# Reshaping a nanobody against holo-[acyl-carrier-protein] synthase

The target is a bacterial holo-[acyl-carrier-protein] synthase: MILGLGTDLIEIERIERSYRRFGHSFLNRVYTPGEIAYCMAKKNYAESLAARFAAKEAGAKALGTGISRGVNWREFEVRRAPGQRPELHLHGRAAQIAARLGIRRLSLSLSHSRTTSIAVVVAED

The starting nanobody is: QLQLVESGGGLVQAGGSMRLSCAASRNLDGYSVGWHRQAPGKQRELVAKIDDDGTYYADSVKGRFTISRDNTKNTVYLQMNSLKVEDTAVYYCAAKTKYIEVTYWGQGTQVTVSS

Computed backbone of the complex, before any changes:
């Protein structure tokens, strides 16, 4: 049974501007060390960062939460092994909320245009 | 909430065998399920684990213990053979999903191996 659905769109340039303006202060607030390592190794790092930003927002929407009041950006982690589809993993308070809702699976899909990244998250029992 | 109930513990002679059961309140599809043990005065340690990728065994129990899953009964088993006095502990069942970093624990079952 689908328990939640979330989607989010983000302008890639907005993410790139945040990184250029604030540097690692921005990255460390929003992304896990693993996400930073993955994204910053790519030529198109801003696209990868934007996709993961959208995934975190979509994940929060799928749970019915905001990213506020004890639910942090880094609690929604995108993982991607080479040649594999991306996965959304929950930590901390986000994980506790998901467990209380009976969520067992999260499906994540990412896509982009030249200017925009999109994420879709489906939460299932 | 996922609930886990261990059973099958008790007293057994060294060299003997025992099977522990971990009954879940719902289907375990998508869960990684493990057995941990805690001897008096020691830290809780992972003994065996089963998930979609396979099984894991601690070196101290390899070849003697077998973990298995019966999805029709929502139950995970730990078959313990060639038991030793050092296997004496409270055994706990634990489960978590791949995506959600929350571990569910049972209350534990005592296993006592006498010489």
């Amino acid at each position: 049974m689908i328990l939640g659905l979330g989607t989010d769109l983000i302008e890639i340039e907005r993410i790139e501007r945040s990184y250029r303006r604030f540097g690692h202060s921005f990255l460390n607030r929003v992304y896990t060390p693993g996400e930073i390592a993955y994204c910053m190794a790519k030529k198109n790092y801003a696209e990868s960062l934007a996709a993961r930003f959208a995934a975190k927002e979509a994940g929060a929407k799928a749970l019915g939460t905001g990213i506020s009041r004890g639910v942090n950006w880094r609690e929604f982690e995108v993982r991607r092994a080479p040649g594999q589809r991306p996965e959304l993993h929950l930590h901390g308070r986000a994980a506790q909320i998901a467990a209380r809702l009976g969520i067992r699976r999260l499906s994540l899909s990412l896509s982009h245009s030249r200017t925009t990244s999109i994420a879709v998250v489906v939460a299932e029992d | 909430q996922l609930q886990l109930v261990e059973s099958g513990g008790g007293l057994v002679q060294a060299g003997g065998s025992m099977r522990l059961s971990c009954a879940a309140s719902r289907n375990l599809d998508g869960y990684s399920v493990g057995w941990h043990r805690q001897a008096p005065g020691k830290q809780r340690e992972l003994v065996a684990k089963i998930d979609d990728d396979g099984t894991y065994y601690a070196d101290s129990v390899k070849g003697r213990f077998t973990i298995s899953r019966d999805n029709t009964k929502n139950t995970v088993y730990l078959q313990m053979n060639s038991l030793k006095v050092e296997d004496t502990a409270v055994y706990y069942c634990a489960a978590k999903t791949k995506y959600i970093e929350v571990t569910y624990w049972g209350q534990g079952t005592q296993v006592t191996v006498s010489s």

The site combines a target strand and turn (Glu87 to His91), an alanine-rich helix (Ala95 to Arg100) and the stretch around Arg104. The nanobody's CDR3 loop lies along the strand and helix, while CDR1 meets Arg104. Numbering is sequential along each chain and follows no antibody scheme.

Every structure and effect described here comes from a computer prediction, not a measurement. Each variant is built on the incumbent, the best design so far.

## 1. Positions 28, 98, 101 and 104

What happens on changing leucine 28 to aspartate, lysine 98 to histidine, glutamate 101 to tyrosine and tyrosine 104 to leucine? Lys98 forms a salt bridge with target Glu87, Glu101 meets target Leu90 and His91, and the other two only graze the site.

The variant underperforms badly in silico, with no reliable pose. Losing the salt bridge may contribute, but no substitution is tested alone.

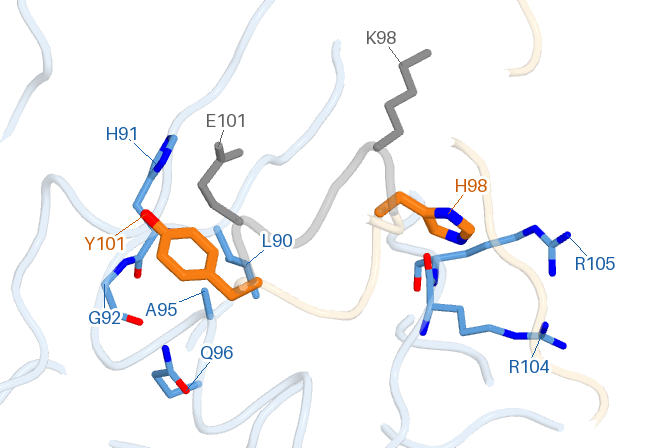
Lysine 98 to histidine and glutamate 101 to tyrosine, overlaid on the earlier pose near target Leu90 and His91, with old side chains gray, new ones orange and target residues blue. Throughout, dashed lines are the polar contacts of just the one model drawn; the text counts only contacts that most of the models share.

## 2. Positions 29, 31, 99 and 101

What about aspartate 29 to lysine, tyrosine 31 to glutamate, tyrosine 99 to methionine and glutamate 101 to isoleucine? On the target, Asp29 pairs with Arg105, Tyr31 rests against Arg104, Tyr99 covers Glu87, Arg105 and Leu106, and Glu101 touches His91.

These are expected to hurt greatly. No dependable placement emerges, perhaps because two aromatic contacts go at once.

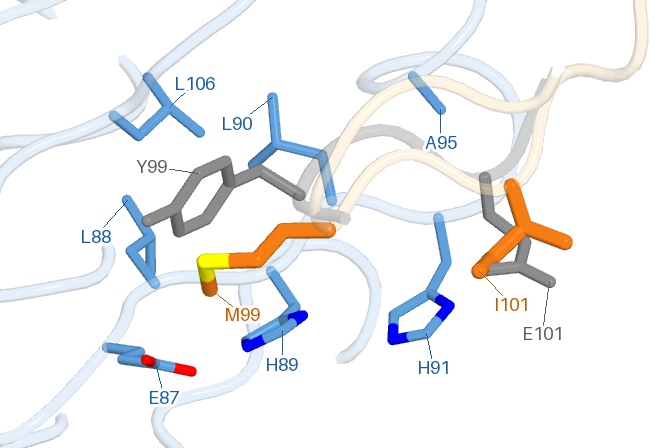
Tyrosine 99 to methionine and glutamate 101 to isoleucine, overlaid on the earlier pose along target Glu87 to His91.

## 3. Position 98

Does changing lysine 98 to arginine matter? The lysine pairs with target Glu87, and its backbone hydrogen-bonds to target His89.

The prediction hardly moves, so lysine stays. Arginine keeps both contacts, suggesting that either positive side chain serves.

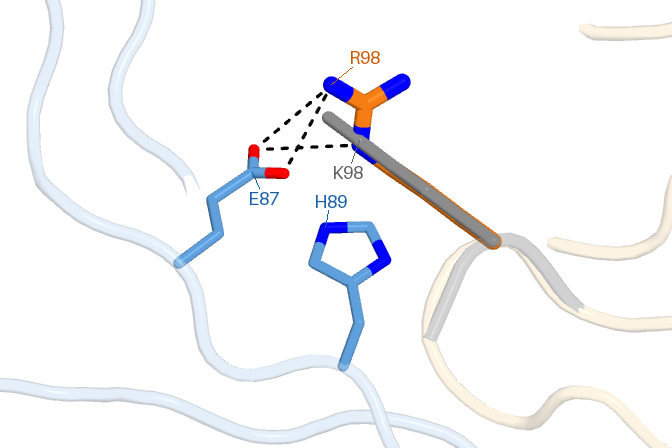
Lysine 98 to arginine, beside target Glu87 and His89.

## 4. Position 97

How does threonine 97 to tyrosine fare? The threonine sits against target Arg104.

This substitution alone underperforms severely in silico and leaves the pose uncertain. A large ring probably cannot fit where the compact threonine does.

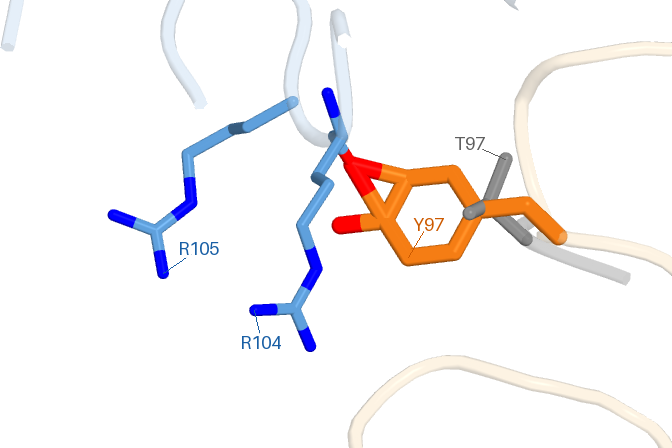
Threonine 97 to tyrosine, near target Arg104 and Arg105.

## 5. Position 104

What follows from changing the binder's tyrosine 104 to asparagine? Its ring just brushes target Ala99.

The variant ties in silico and is set aside. Asn104 finds no lasting partner, so this position seems peripheral. Elsewhere, Glu101 gains a salt bridge to target Arg79 and Val102 loses target Ala99.

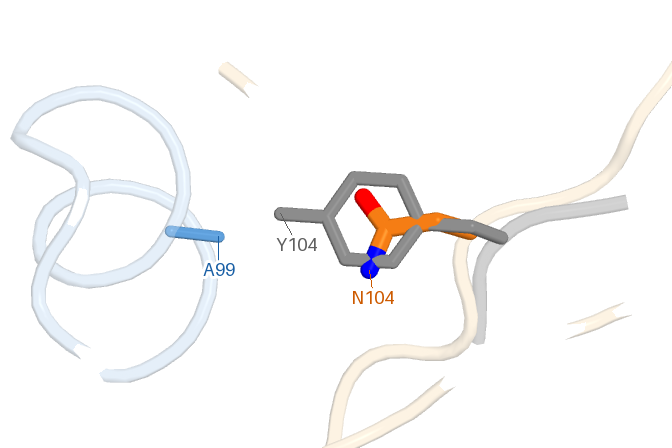
Tyrosine 104 to asparagine, near target Ala99.

## 6. Position 29

What does a charge reversal, aspartate 29 to arginine, do? Asp29 pairs with target Arg105 and hydrogen-bonds through its backbone to target Arg104.

The variant outperforms in silico and becomes the incumbent. Arg29 keeps the backbone bond and reaches target Asp125, making a salt bridge and a hydrogen bond to its backbone. A positive charge near the target's acidic C-terminus may outweigh repulsion from target Arg104.

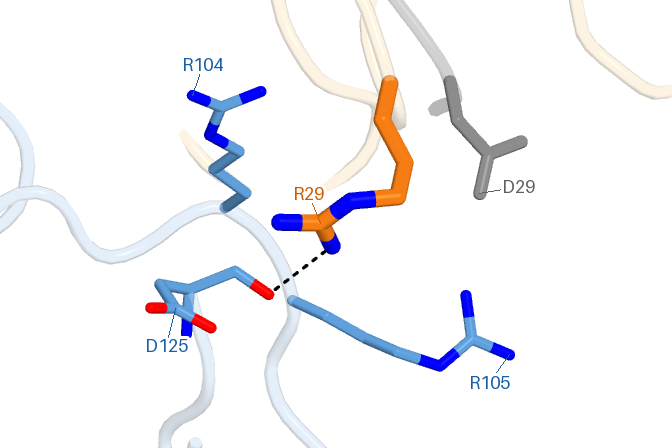
Aspartate 29 to arginine, with target Arg104, Arg105 and Asp125.

## 7. Positions 27, 29, 99 and 100

What comes of asparagine 27 to aspartate, arginine 29 to glycine, tyrosine 99 to alanine and isoleucine 100 to valine? On the target, Asn27 bonds to Arg104, Arg29 reaches Asp125, Tyr99 covers Glu87, Arg105 and Leu106, and Ile100 nestles among Leu90, Ala95, Ala98 and Leu106.

Together they are expected to hurt greatly. Asp27 gains a salt bridge to target Arg104, but Gly29 loses Asp125, Ala99 covers less and Val100 misses both leucines. The lost contacts likely outweigh the gain.

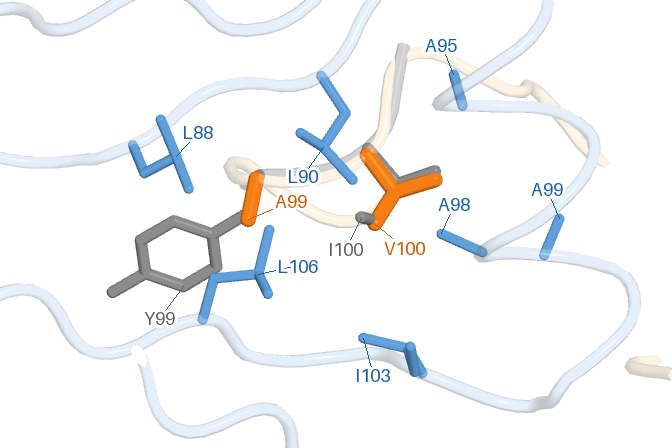
Tyrosine 99 to alanine and isoleucine 100 to valine, among target Leu90, Ala95, Ala98 and Leu106.

## 8. Positions 29, 99, 101 and 102

How do arginine 29 to tryptophan, tyrosine 99 to leucine, glutamate 101 to leucine and valine 102 to leucine play out? The first three reach target Asp125, Leu106 and His91 respectively, while Val102 lies on the target helix.

In silico, the variant underperforms by a wide margin. Without a trustworthy pose, the cause stays unresolved.

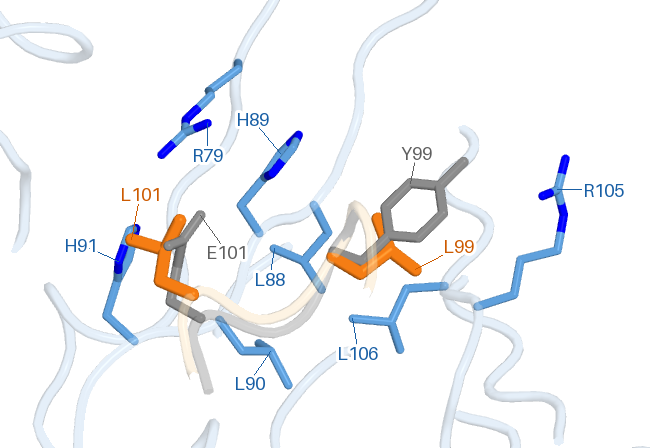
Tyrosine 99 and glutamate 101 to leucine, overlaid on the earlier pose near target Leu90, His91 and Leu106.

## 9. Position 101

What is the effect of shortening glutamate 101 to aspartate? Glu101 leans on target Leu90 and His91 and bonds backbone to backbone with Leu90.

The substitution is expected to help, and it carries forward. Asp101 retains the backbone pairing and adds a hydrogen bond to target His91, plausibly because the shorter chain positions its carboxylate better.

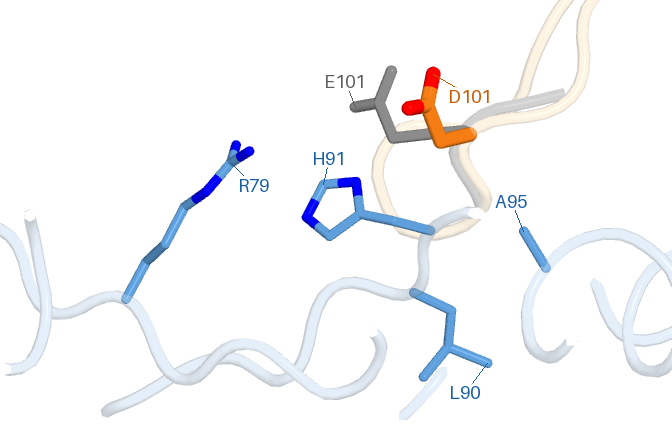
Glutamate 101 to aspartate, near target Arg79, Leu90 and His91.

## 10. Positions 27, 31, 98 and 101

What about asparagine 27 to aspartate, tyrosine 31 to arginine, lysine 98 to glutamine and aspartate 101 to glycine? Asn27 and Tyr31 contact target Arg104, Lys98 pairs with target Glu87, and Asp101 bonds to target His91.

The combination underperforms heavily in silico, with no convincing pose. Possible causes include repulsion between Arg31 and target Arg104, the lost salt bridge and a floppier loop.

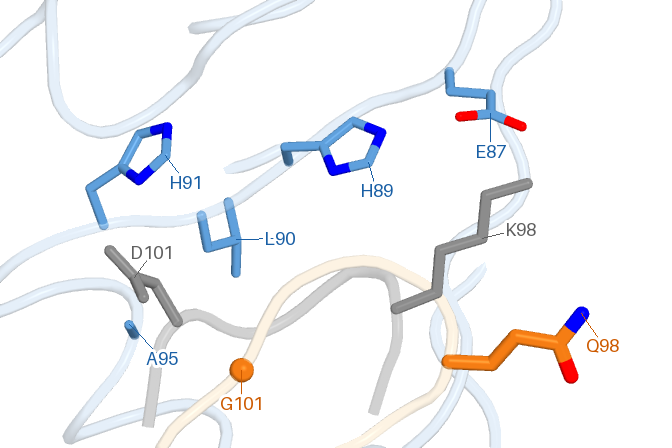
Aspartate 101 to glycine and lysine 98 to glutamine, overlaid on the earlier pose near target Glu87 and His91.

## 11. Positions 32, 97, 98 and 99

Where do serine 32 to valine, threonine 97 to valine, lysine 98 to arginine and tyrosine 99 to threonine lead? Ser32 has no stable partner. On the target, Thr97 touches Arg104, Lys98 pairs with Glu87, and Tyr99 lies against Arg105 and Leu106.

This variant outperforms the incumbent in silico and replaces it. Val97 still touches Arg104, and Arg98 keeps the salt bridge, though not the bond to target His89. Thr99 now rests on His89 and preserves the backbone pairing with target Leu90, while Ile100 shifts its packing from Leu90 to target Ile103. Beta-branched residues may favor an extended loop, but the credit belongs to the group.

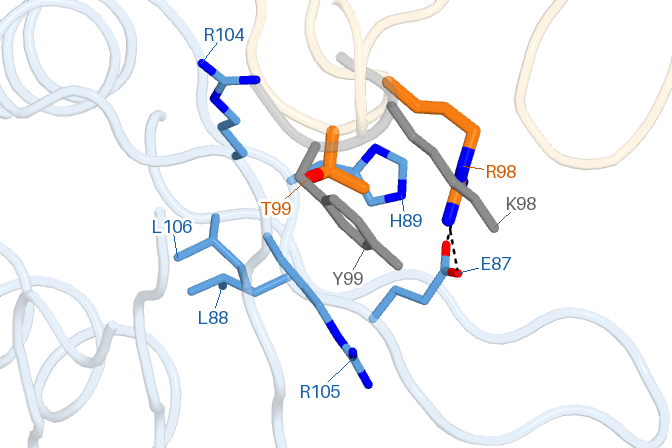
Tyrosine 99 to threonine and lysine 98 to arginine, near target Glu87, His89 and Leu106.

## 12. Positions 29, 31, 99 and 100

What results from arginine 29 to alanine, tyrosine 31 to serine, threonine 99 to serine and isoleucine 100 to tyrosine? The first three contact target Asp125, Arg104 and His89 respectively, and Ile100 fills the hydrophobic patch beside the helix.

The set is expected to hurt severely, and the pose becomes unreliable. Tyrosine may crowd the patch while the smaller residues surrender contacts.

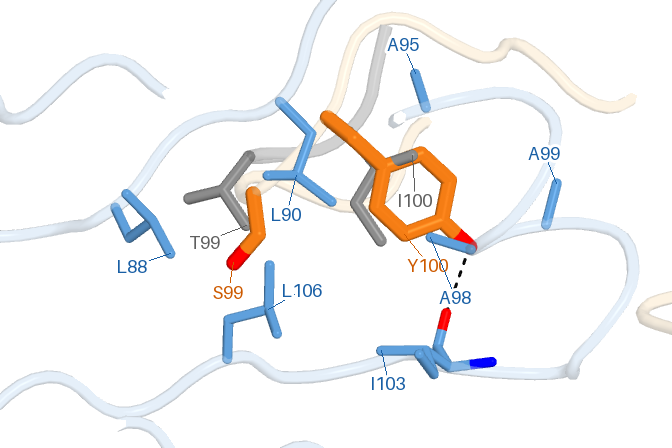
Isoleucine 100 to tyrosine and threonine 99 to serine, near target Ala95, Ala98, Ile103 and Leu106.

## 13. Positions 98 to 101

How does CDR3 respond to arginine 98 to threonine, threonine 99 to glutamate, isoleucine 100 to tryptophan and aspartate 101 to histidine? This segment contacts the target from Glu87 to His91, plus the hydrophobic patch.

The variant underperforms drastically in silico and cannot be placed with confidence. Bulk at 100 and a more negative loop near target Glu87 are plausible causes.

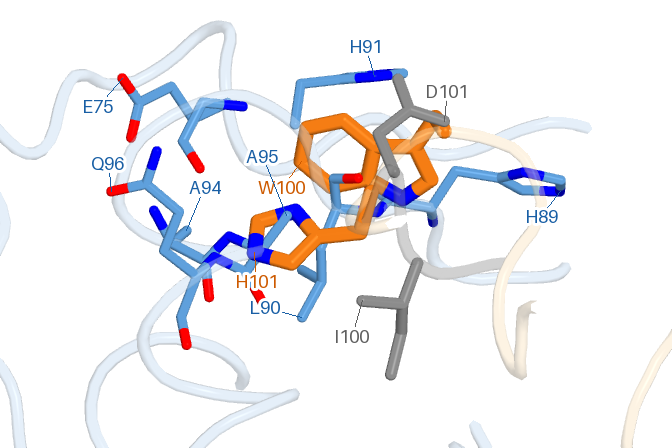
Isoleucine 100 to tryptophan and aspartate 101 to histidine, overlaid on the earlier pose near target Leu90, His91 and Ala95.

## 14. Positions 29, 31, 97 and 104

What happens with arginine 29 to glutamate, tyrosine 31 to glutamate, valine 97 to leucine and tyrosine 104 to tryptophan? The first three surround target Arg104, and Tyr104 skims target Ala99.

They are expected to hurt considerably. The nanobody moves to another surface, meeting the target's Arg21, Phe22, Phe26 and Arg29, which suggests that the original site no longer suits it.

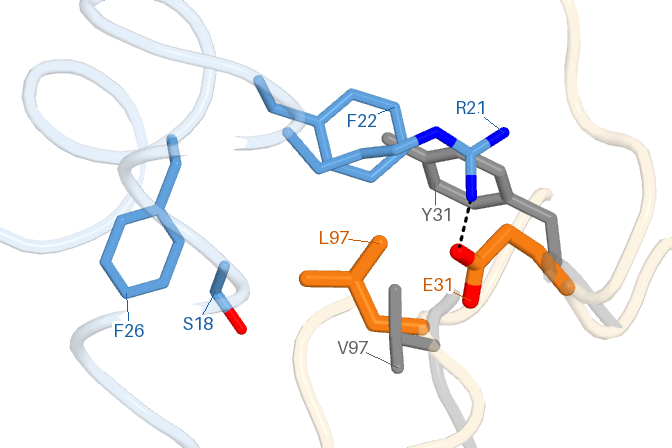
Valine 97 to leucine and tyrosine 31 to glutamate, with the old binder overlaid on the new pose near target Arg21 and Phe22.

## 15. Position 102

What does valine 102 to tryptophan do? The valine lies on target Ala95, Gln96 and Ala99.

In silico it underperforms sharply. Trp102 makes no lasting contact, binder Thr103 takes its place on the helix, and CDR1 loses hydrogen bonds. The ring is probably too large for this spot.

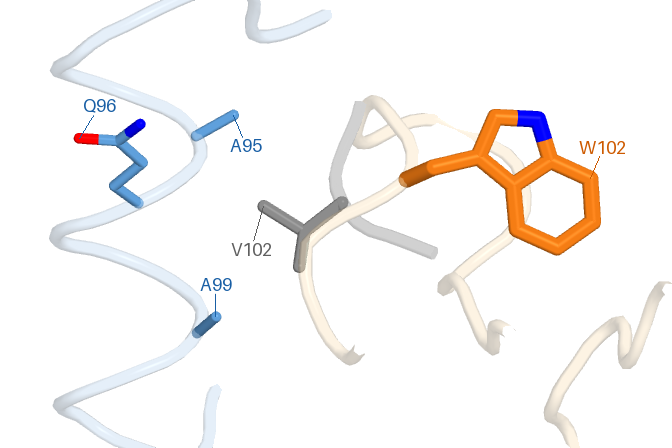
Valine 102 to tryptophan, beside target Ala95, Gln96 and Ala99.

## 16. Position 29

Does arginine 29 to lysine make a difference? Arg29 hydrogen-bonds to the backbone of target Asp125 and, through its own backbone, to target Arg104.

The two are about level in silico, and arginine stays. Lysine keeps only the Arg104 bond, so charge may matter more than a specific contact with Asp125.

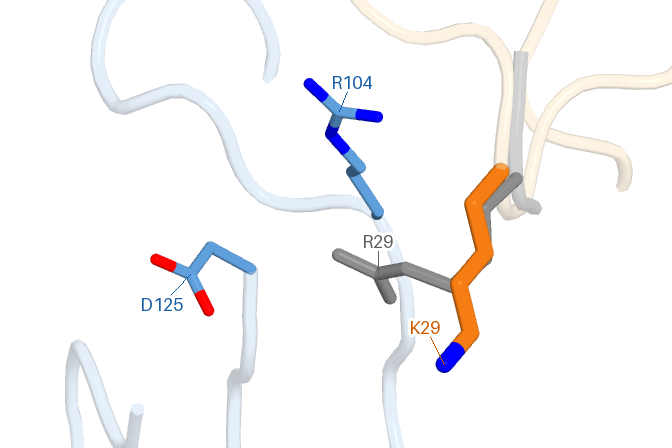
Arginine 29 to lysine, with target Arg104 and Asp125.

## 17. Positions 54, 55, 97 and 99

How do glycine 54 to serine, threonine 55 to alanine, valine 97 to serine and threonine 99 to tyrosine fare? The two CDR2 residues lack stable contacts, while Val97 touches target Arg104 and Thr99 touches target His89.

The variant underperforms greatly in silico. Ser97 trades packing for a hydrogen bond to the Arg104 backbone, Tyr99 regains its starting contacts, and Arg29 loses target Asp125. Since earlier incumbents tolerate Tyr99, serine 97 is a suspect, though an unproven one.

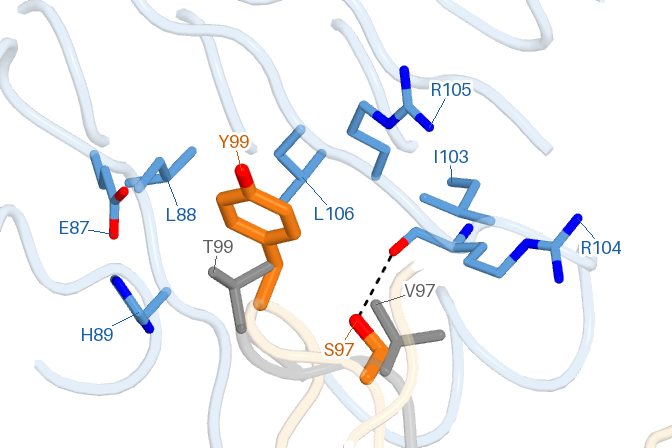
Threonine 99 to tyrosine and valine 97 to serine, near target Glu87, His89 and Arg104.

## 18. Position 31

What about tyrosine 31 to tryptophan? The tyrosine ring lies against target Arg104.

This is expected to hurt, so tyrosine stays. Trp31 only grazes Arg104 and Ile100 loses target Leu106, hinting that the larger ring disturbs the fit.

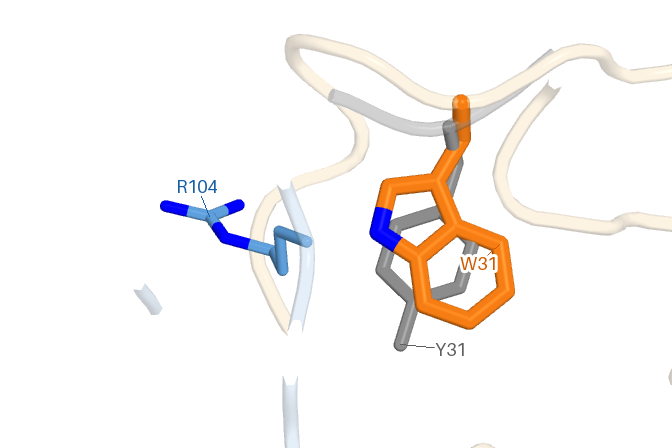
Tyrosine 31 to tryptophan, beside target Arg104.

## 19. Position 101

What follows from aspartate 101 to tyrosine? Asp101 bonds to target His91 and pairs with the backbone of target Leu90.

The predicted result is essentially unchanged, and aspartate remains. Tyr101 keeps the backbone pairing, rests on target His89 and His91, and hydrogen-bonds to target Arg79 and His89. Negative charge therefore appears dispensable here.

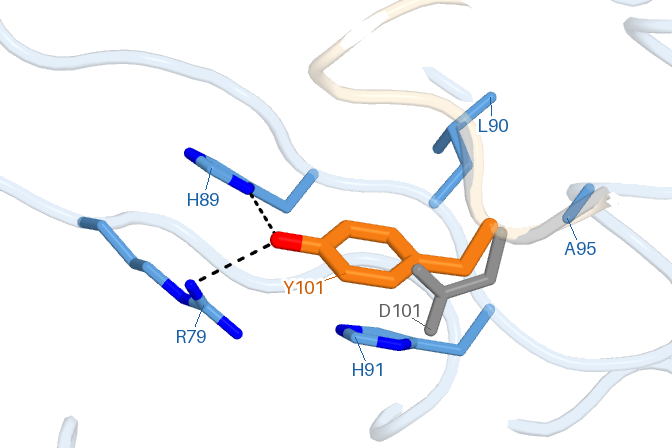
Aspartate 101 to tyrosine, with target Arg79, His89 and His91.

## What the target wants

The best design is variant 11, which far outperforms the start in silico. It carries Arg29, Val32, Val97, Arg98, Thr99 and Asp101.

Its sequence is: QLQLVESGGGLVQAGGSMRLSCAASRNLRGYVVGWHRQAPGKQRELVAKIDDDGTYYADSVKGRFTISRDNTKNTVYLQMNSLKVEDTAVYYCAAKVRTIDVTYWGQGTQVTVSS

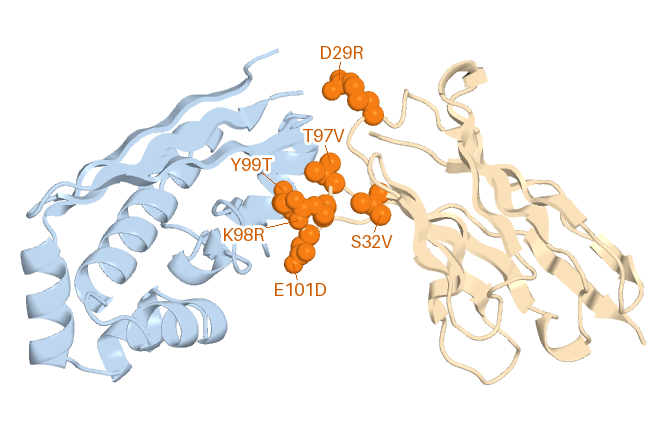
The final complex, with the target pale blue, the binder pale orange and the substituted side chains as orange spheres.

The predictions favor a CDR3 whose backbone pairs with target Leu90 at binder positions 99 and 101. Threonine or tyrosine can sit at 99, and a hydrogen-bonding aspartate or tyrosine suits 101. Lysine or arginine at 98 meets target Glu87, while Ile100 and Val102 supply modestly sized hydrophobic groups against the helix.

Around target Arg104, the favored designs keep Asn27 for hydrogen bonding, Tyr31 for packing and a compact valine or threonine at 97, with a positive residue at 29.

The clearest thing to avoid is extra bulk at packing positions: tyrosine at 97 and tryptophan at 31 or 102 are each expected to hurt alone. The predictions also disfavor stripping several contacts at once, although those variants cannot show which loss matters most.